# Fitting an antibody to a PqqD family protein

A binding site that mixes oily and charged side chains poses an awkward problem. Covering hydrophobic groups is usually favorable, but covering polar ones strips away water that the binder must replace with suitable partners. This site, on a PqqD family protein from Bacteroidales, presents that mixture across strands, loops and helices.

The binder is an antibody Fv, made of heavy and light variable domains. Every structure and binding outcome here comes from computational prediction, with nothing measured.

Target sequence: MRIRKGFVLRKICGEWVIEGEGLEQIDFNKLVILNTSAAYLWEQVEEKEFSVEQLADLLIKRYGIARELAVRDAASLCEQWVKVGLVE

Starting antibody: VH: QVQLQQSGPGLVKPSGTLSLTCAVSGASISSNALLSWVRQSPGRGLEWIGGILLLGGALYSPSLKSRVTMSVDQPKNQFSLHLTSVTAADTAVYYCARQQRRSVYWGQGTLVTVSS VL: DIQLTQSPSSLSVSVGDRVTITCRASQADKRSYAWYQQKPGKAPKLLLYAASNRASGVPSRFSGSGSGTDFTLTISSLQPEDFATYYCQHGLVFSFFGGGTKVEIK

In silico complex, binder last:
Amino acid sequence: MRIRKGFVLRKICGEWVIEGEGLEQIDFNKLVILNTSAAYLWEQVEEKEFSVEQLADLLIKRYGIARELAVRDAASLCEQWVKVGLVE
Amino acid sequence: QVQLQQSGPGLVKPSGTLSLTCAVSGASISSNALLSWVRQSPGRGLEWIGGILLLGGALYSPSLKSRVTMSVDQPKNQFSLHLTSVTAADTAVYYCARQQRRSVYWGQGTLVTVSS
Amino acid sequence: DIQLTQSPSSLSVSVGDRVTITCRASQADKRSYAWYQQKPGKAPKLLLYAASNRASGVPSRFSGSGSGTDFTLTISSLQPEDFATYYCQHGLVFSFFGGGTKVEIK
Repeated sequence: MRIRKGFVLRKICGEWVIEGEGLEQIDFNKLVILNTSAAYLWEQVEEKEFSVEQLADLLIKRYGIARELAVRDAASLCEQWVKVGLVE
Repeated sequence: QVQLQQSGPGLVKPSGTLSLTCAVSGASISSNALLSWVRQSPGRGLEWIGGILLLGGALYSPSLKSRVTMSVDQPKNQFSLHLTSVTAADTAVYYCARQQRRSVYWGQGTLVTVSS
Repeated sequence: DIQLTQSPSSLSVSVGDRVTITCRASQADKRSYAWYQQKPGKAPKLLLYAASNRASGVPSRFSGSGSGTDFTLTISSLQPEDFATYYCQHGLVFSFFGGGTKVEIK
């Protein structure tokens, strides 16, 4: 999967926020707040193709968590990103 | 067809809690929209208080974050504002808003005065 | 934090005049800009979103332009119903508003 073009991650007022660019900014179904680890993953895979396993590997490398937890969290995040139309 | 009707007390004592409710008709509050509160005072102009997102919960202005909460009552198609520990600086006209793609629908406004 | 400087703070104009109001941001961040009209005792009304797109029902005499840090609202030929205060807005969440421009009859 790949992040769709036209979405930007910003740090605004202490929050990590995904917004559309131009007219996409007014699509409130795609206005998303990311926690720090999700923001890290977004930055790592921006402009790349990626898989759930690649996101899990990034979480393990960065945070030292168990693989079971990393895979579960990465899968949950991907499911959310698919549901709101952030990935293709 | 979308209408927003505000309710809540217009007078609040210092150190008390300001509580306002916005009832939405003609649209669901769980649809593709941003639900927000904005206030306006002569000395401060328009100030964004916070908003409720479909997937992300509530976001609050940093200057108010420690004192503000917003909530949704889906069965009643309503959303609410609570601002604690109020002072005279919180005296303002409070507006609720429902923002869609090309439209913003506003409540009628509520003047809230913080006074003994 | 973004600071918005809206100018002028007031205008004294006549029906038929071309009106230009500017909104300047302290820095560019590619976030959306909007323009609102407000009459006394009423809630603000959306005129333009995403800098240049007219909201539903807004007359074509209202137009907007700008990018980066400088944004303008133009009323090509002022009508009697256009005497009001105008505000720019930066962002949709964590929004900042300009200080307003009061447009008055000369």

Residues are numbered sequentially along each chain, without an antibody numbering scheme. Each candidate is built on and compared with the best design so far, called the template.

## 1. Heavy Gln99 to Phe and light Ala51 to Val

Under these substitutions, predicted binding is essentially unaffected. Heavy position 99, in CDR-H3, rests against target Phe28 as either Gln or Phe, so the ring finds no new partner. Light position 51, in CDR-L2, has no consistent target contact in either form. Elsewhere, heavy Leu54 loses target Asn29. The starting design remains the template.

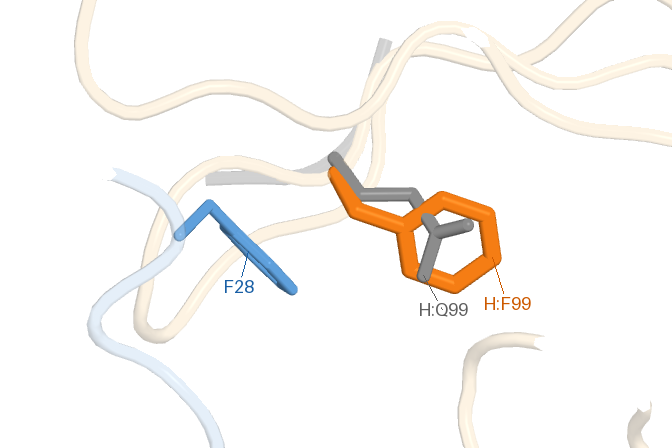
Heavy Gln99 to Phe beside target Phe28, with the old side chain in gray, the new one in orange and the target in blue. The close-ups each come from a single predicted structure, whose polar contacts are dashed; the text counts only contacts that most of the models share.

## 2. Light Phe94 to Met

The computed call for this substitution is weaker binding than the template. Light Phe94, in CDR-L3, lies against target Ile12, Cys13 and Glu15, whereas the Met version yields no reliable binding arrangement. Met is also hydrophobic, so the broad, rigid shape of the ring may be what matters. Phe stays.

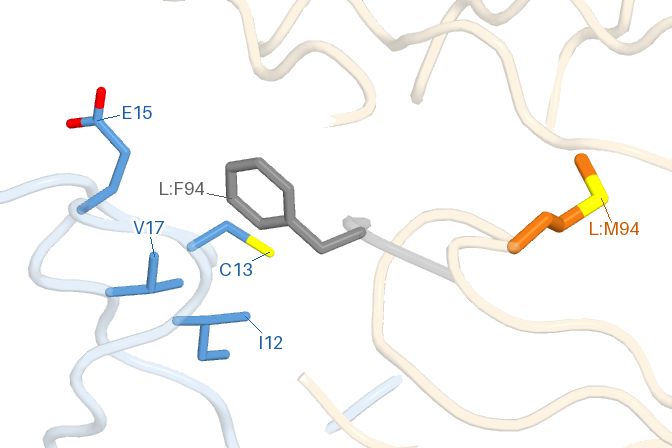
Light Phe94 to Met, laid onto the earlier design's pose, with target Ile12, Cys13, Glu15 and Val17.

## 3. Heavy Leu54 to Pro and heavy Gln100 to Glu

This pair leaves the antibody's predicted hold on the target tighter. In CDR-H2, heavy Leu54 touches target Asn29, while Pro meets target Phe28. Heavy position 100, in CDR-H3, only grazes that ring before and after. Other contacts appear too: heavy Trp48 reaches target Cys13, and heavy Leu59 adds target Cys13 and Val17.

Proline restricts the backbone and sits well against aromatic rings, so it may settle the loop, although neither substitution is tested alone. Both enter the template.

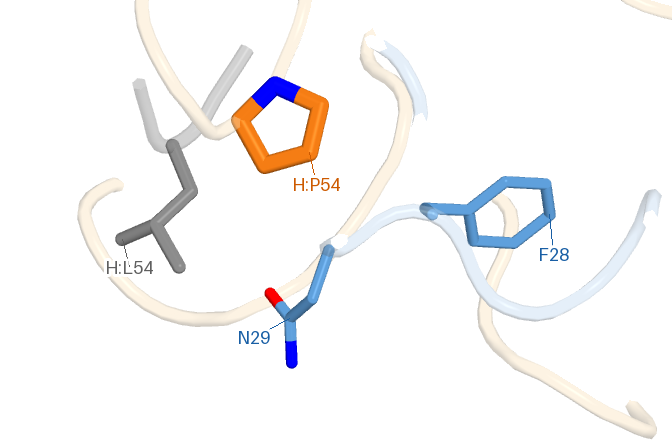
Heavy Leu54 to Pro, with target Phe28 and Asn29.

## 4. Light Lys30 to Arg

In sum, the prediction is a neutral change. Light Lys30, in CDR-L1, already touches target Glu21. Arg keeps that contact and adds a salt bridge to it, along with a backbone hydrogen bond to target Gln25, while light Leu92 loses target Ile26. The gains and loss may cancel, or the salt bridge may be worth little in competition with water. The template keeps Lys.

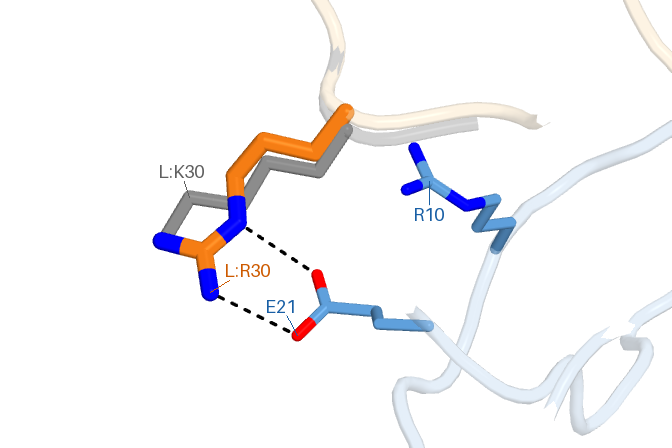
Light Lys30 to Arg, with target Arg10 and Glu21.

## 5. Heavy Arg101 to Gly

With this substitution, modelled binding is about the same. Heavy Arg101, in CDR-H3, leans on target Ile26, whereas Gly only brushes target Ile26 and Phe28. Light Leu92 again loses target Ile26. Removing so long a side chain with so little effect suggests that its net contribution is small. The template is unchanged.

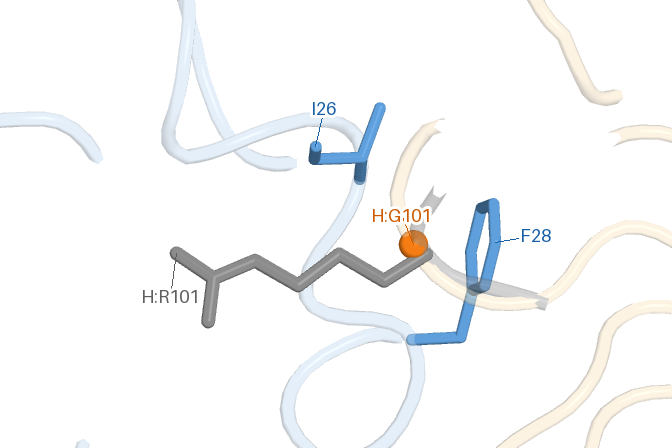
Heavy Arg101 to Gly, with target Ile26 and Phe28.

## 6. Heavy Gly56 to Leu, heavy Leu59 to Phe and light Phe94 to His

The computed call is much weaker binding, and the candidate cannot be placed on the target with confidence. In the template's CDR-H2, heavy Gly56 skims target Ile33, and heavy Leu59 spans target Cys13, Glu15, Val17 and Ile33. Light Phe94 covers target Ile12 and Cys13.

Two larger side chains could crowd this patch, and His offers it a more polar ring. The blame cannot be divided among the three, and none is kept.

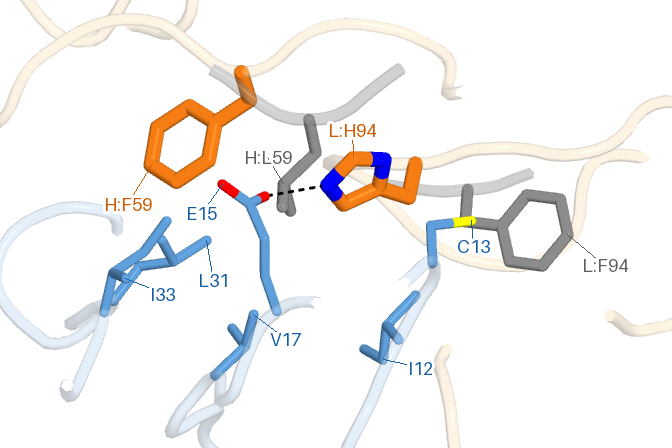
Heavy Leu59 to Phe and light Phe94 to His, with target Ile12, Cys13, Glu15, Val17, Leu31 and Ile33.

## 7. Heavy Asn32 to Gly, heavy Glu100 to Gln and light Ala50 to Val

Together, these tighten the predicted hold. Light Ala50, in CDR-L2, hardly reaches target Gly22 and Leu23, but Val sits against both. In CDR-H1, heavy Asn32 touches target Asn29, while Gly makes only glancing contact with target Phe28 and Asn29. Heavy position 100 returns to Gln, still at the fringe of target Phe28, and heavy Arg101 loses its packing against target Ile26.

Val filling a small hydrophobic gap is a plausible explanation, but the gain belongs to the set. All three go into the template.

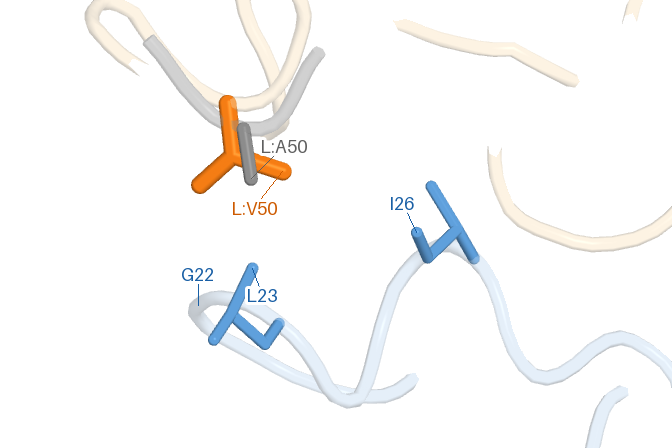
Light Ala50 to Val, with target Gly22, Leu23 and Ile26.

## 8. Heavy Leu34 to Phe, heavy Arg102 to Lys and light Lys30 to Phe

The predicted result is a large setback. At heavy position 34, in CDR-H1, Phe keeps Leu's contact with target Phe28 and adds target Leu31. Heavy position 102, in CDR-H3, loses its faint touch on target Ile26. Light position 30 retains its backbone hydrogen bond to target Gln25.

Elsewhere, heavy Trp48 loses target Cys13, and heavy Leu59 loses target Cys13 and Val17. Added bulk may shift the antibody away from that patch, though no single substitution can be blamed. The template stands.

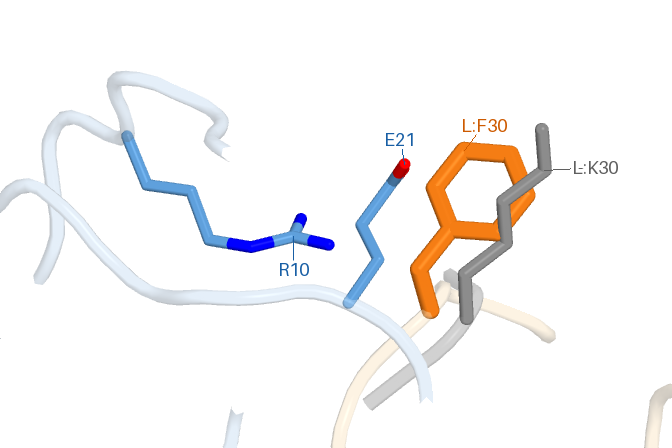
Light Lys30 to Phe, with target Arg10 and Glu21.

## 9. Heavy Pro54 to Trp

Under this substitution, predicted binding is far worse. Pro sits on target Phe28, but Trp lies against target Lys30 and Val84. Heavy Leu34 also loses target Phe28, heavy Leu55 loses target Asn29, and heavy Leu59 loses target Cys13. A new salt bridge between heavy Arg102 and target Asp27 does not rescue the design.

The bulky indole, the loss of proline's rigidity, or both probably disturb the seating of the heavy chain. Pro stays.

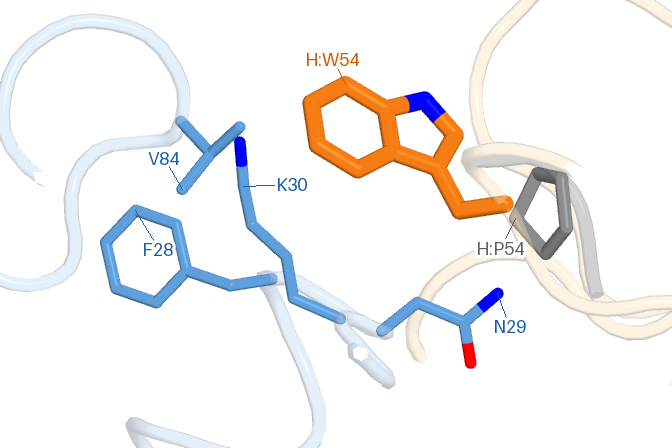
Heavy Pro54 to Trp, with target Phe28, Asn29, Lys30 and Val84.

## 10. Heavy Leu59 to Glu, heavy Arg102 to Leu and light Asp29 to Asn

The computed call is greatly weakened binding, with no dependable model of the complex. In the template, heavy Leu59 covers target Cys13, Glu15, Val17 and Ile33, and heavy Arg102 grazes target Ile26. Light Asp29, in CDR-L1, makes a backbone hydrogen bond to target Arg10.

Glu is the natural suspect, since it would put a negative charge among hydrophobic groups and beside target Glu15, but its effect is not isolated. All three substitutions are dropped.

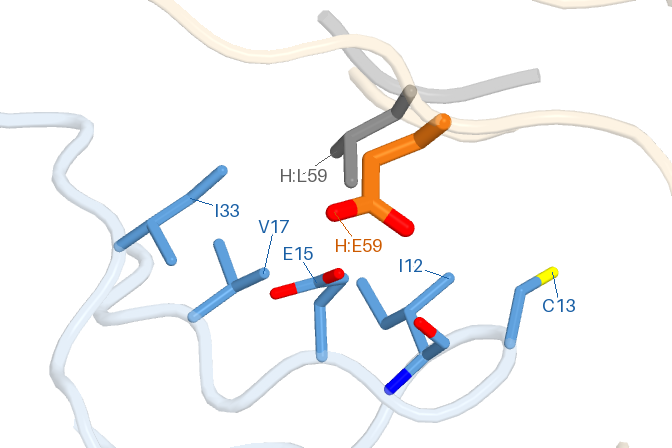
Heavy Leu59 to Glu, with target Ile12, Cys13, Glu15, Val17 and Ile33.

## 11. Heavy Gln99 to Lys, heavy Gln100 to Glu and light Arg31 to Tyr

These leave the modelled hold looser than the template's. Light Arg31, in CDR-L1, forms a salt bridge with target Glu19 while lying against the like-charged target Arg10. Tyr touches both and replaces the bridge with a hydrogen bond. Heavy position 99 still rests on target Phe28, heavy position 100 still skims it, and heavy Arg101 regains target Ile26.

Losing the bridge may cost more than relieving the repulsion saves, though the new heavy chain charges could also contribute. The template is retained.

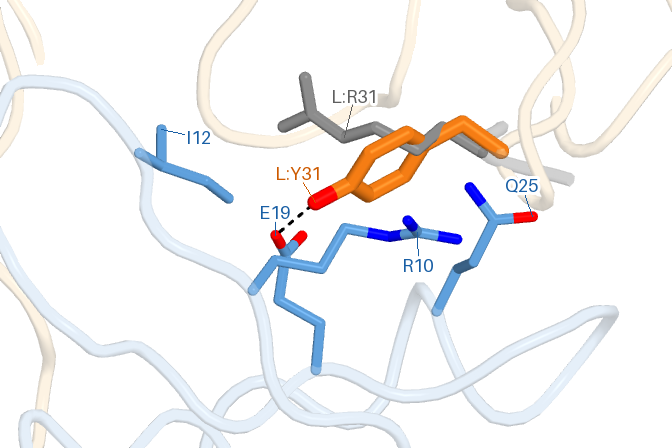
Light Arg31 to Tyr, with target Arg10, Ile12, Glu19 and Gln25.

## 12. Heavy Gly32 to Phe and light Tyr49 to Glu

This pair amounts to a predicted setback. Heavy Phe32 lies against target Asn29, which Gly scarcely reaches. Light framework position 49 still meets target Ile26, but now offers a charged side chain to an oily partner. Light Val50 loses target Gly22, light Val93 trades target Leu31 for Ile12, and heavy Arg101 picks up target Ile26.

Either the extra bulk or the mismatched charge could be responsible. Neither substitution is kept.

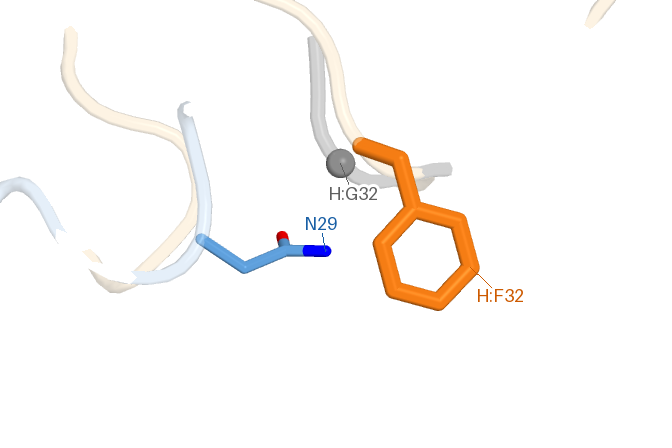
Heavy Gly32 to Phe, with target Asn29.

## 13. Heavy Arg102 to Asn

With this substitution, predicted binding is better. Arg and Asn each make only marginal contact with target Ile26, so the contacts do not explain the gain. A shorter, uncharged side chain might suit the shape or electrostatics of CDR-H3. Asn joins the template.

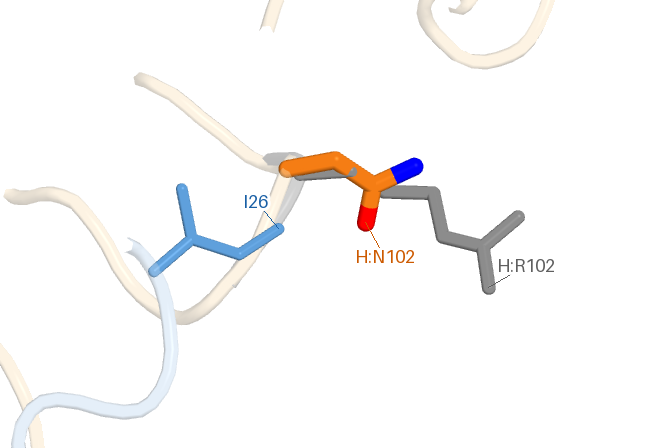
Heavy Arg102 to Asn, with target Ile26.

## 14. Heavy Gly56 to Ser and light Ser95 to Asn

The computed call is weaker binding than the template. Where heavy Gly56 only brushes target Ile33, Ser forms a hydrogen bond to its backbone. Light position 95, in CDR-L3, has no lasting target contact either way. Light Arg31 adds packing against target Glu19, but heavy Leu55 loses target Val84, heavy Leu59 loses target Cys13, and the hydrogen bond between the backbones of heavy Arg101 and target Ile26 disappears.

The new bond seems to come with a poorer overall fit, which either substitution could cause. Both are set aside.

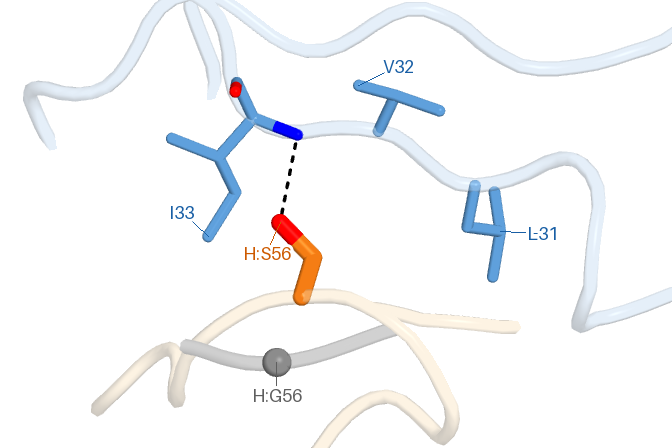
Heavy Gly56 to Ser, with target Leu31, Val32 and Ile33.

## 15. Heavy Gly32 to Leu

This substitution loosens the predicted hold. Leu makes fuller contact with target Asn29 than Gly does, yet heavy Arg101 loses its backbone hydrogen bond to target Ile26, and light Ser32 no longer packs against target Gln25. The result echoes the Phe candidate, this time with a single change, and suggests that a large hydrophobic group here disturbs contacts elsewhere. Gly stays.

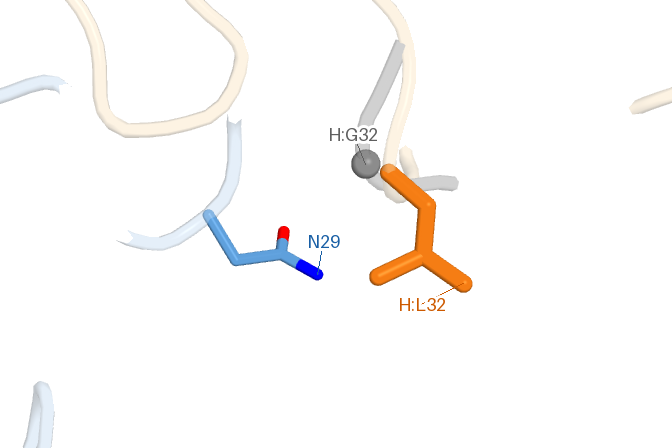
Heavy Gly32 to Leu, with target Asn29.

## What this target wants from a binder

The best design is candidate 13, which is predicted to bind far better than the start and has a confidently modelled interface. It carries heavy Asn32 to Gly, heavy Leu54 to Pro, heavy Arg102 to Asn and light Ala50 to Val.

Final antibody: VH: QVQLQQSGPGLVKPSGTLSLTCAVSGASISSGALLSWVRQSPGRGLEWIGGILPLGGALYSPSLKSRVTMSVDQPKNQFSLHLTSVTAADTAVYYCARQQRNSVYWGQGTLVTVSS VL: DIQLTQSPSSLSVSVGDRVTITCRASQADKRSYAWYQQKPGKAPKLLLYVASNRASGVPSRFSGSGSGTDFTLTISSLQPEDFATYYCQHGLVFSFFGGGTKVEIK

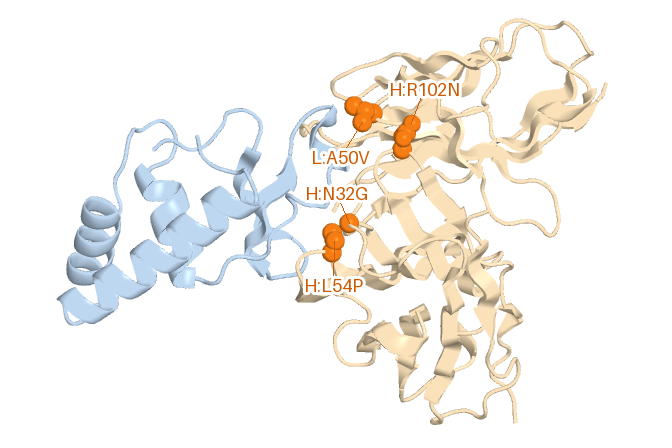
The final complex, with the target in pale blue, the antibody in pale orange and the side chains that differ from the start as orange spheres.

The predictions favor a largely hydrophobic interface. Heavy Leu34, Pro54 and Gln99 and light Leu92 gather around target Phe28. Heavy Trp48, Leu59 and Pro62 and light Phe94 cover the patch around target Cys13, while heavy Leu53 lies on target Leu31 and Ile33. Light Tyr49 and Val50 meet target Ile26 and Leu23, respectively. Polar links complete the fit, including the salt bridge from light Arg31 to target Glu19 and hydrogen bonds to target Cys13, Gln25 and Ile26.

Single substitutions give the clearest predicted preferences: aromatic Phe over Met at light 94, compact Pro over Trp at heavy 54, tiny Gly over Leu at heavy 32, and neutral Asn over Arg at heavy 102. Combined substitutions point more tentatively to medium aliphatic side chains at heavy 34, heavy 59 and light 50, Gly at heavy 56, and a positive charge at light 31.

The predictions disfavor added bulk in CDR-H1 and CDR-H2 and, less certainly, acidic residues against hydrophobic target surfaces. They also favor preserving the whole fit over adding one contact, since several candidates gain a salt bridge or hydrogen bond, lose packing elsewhere and come out no better.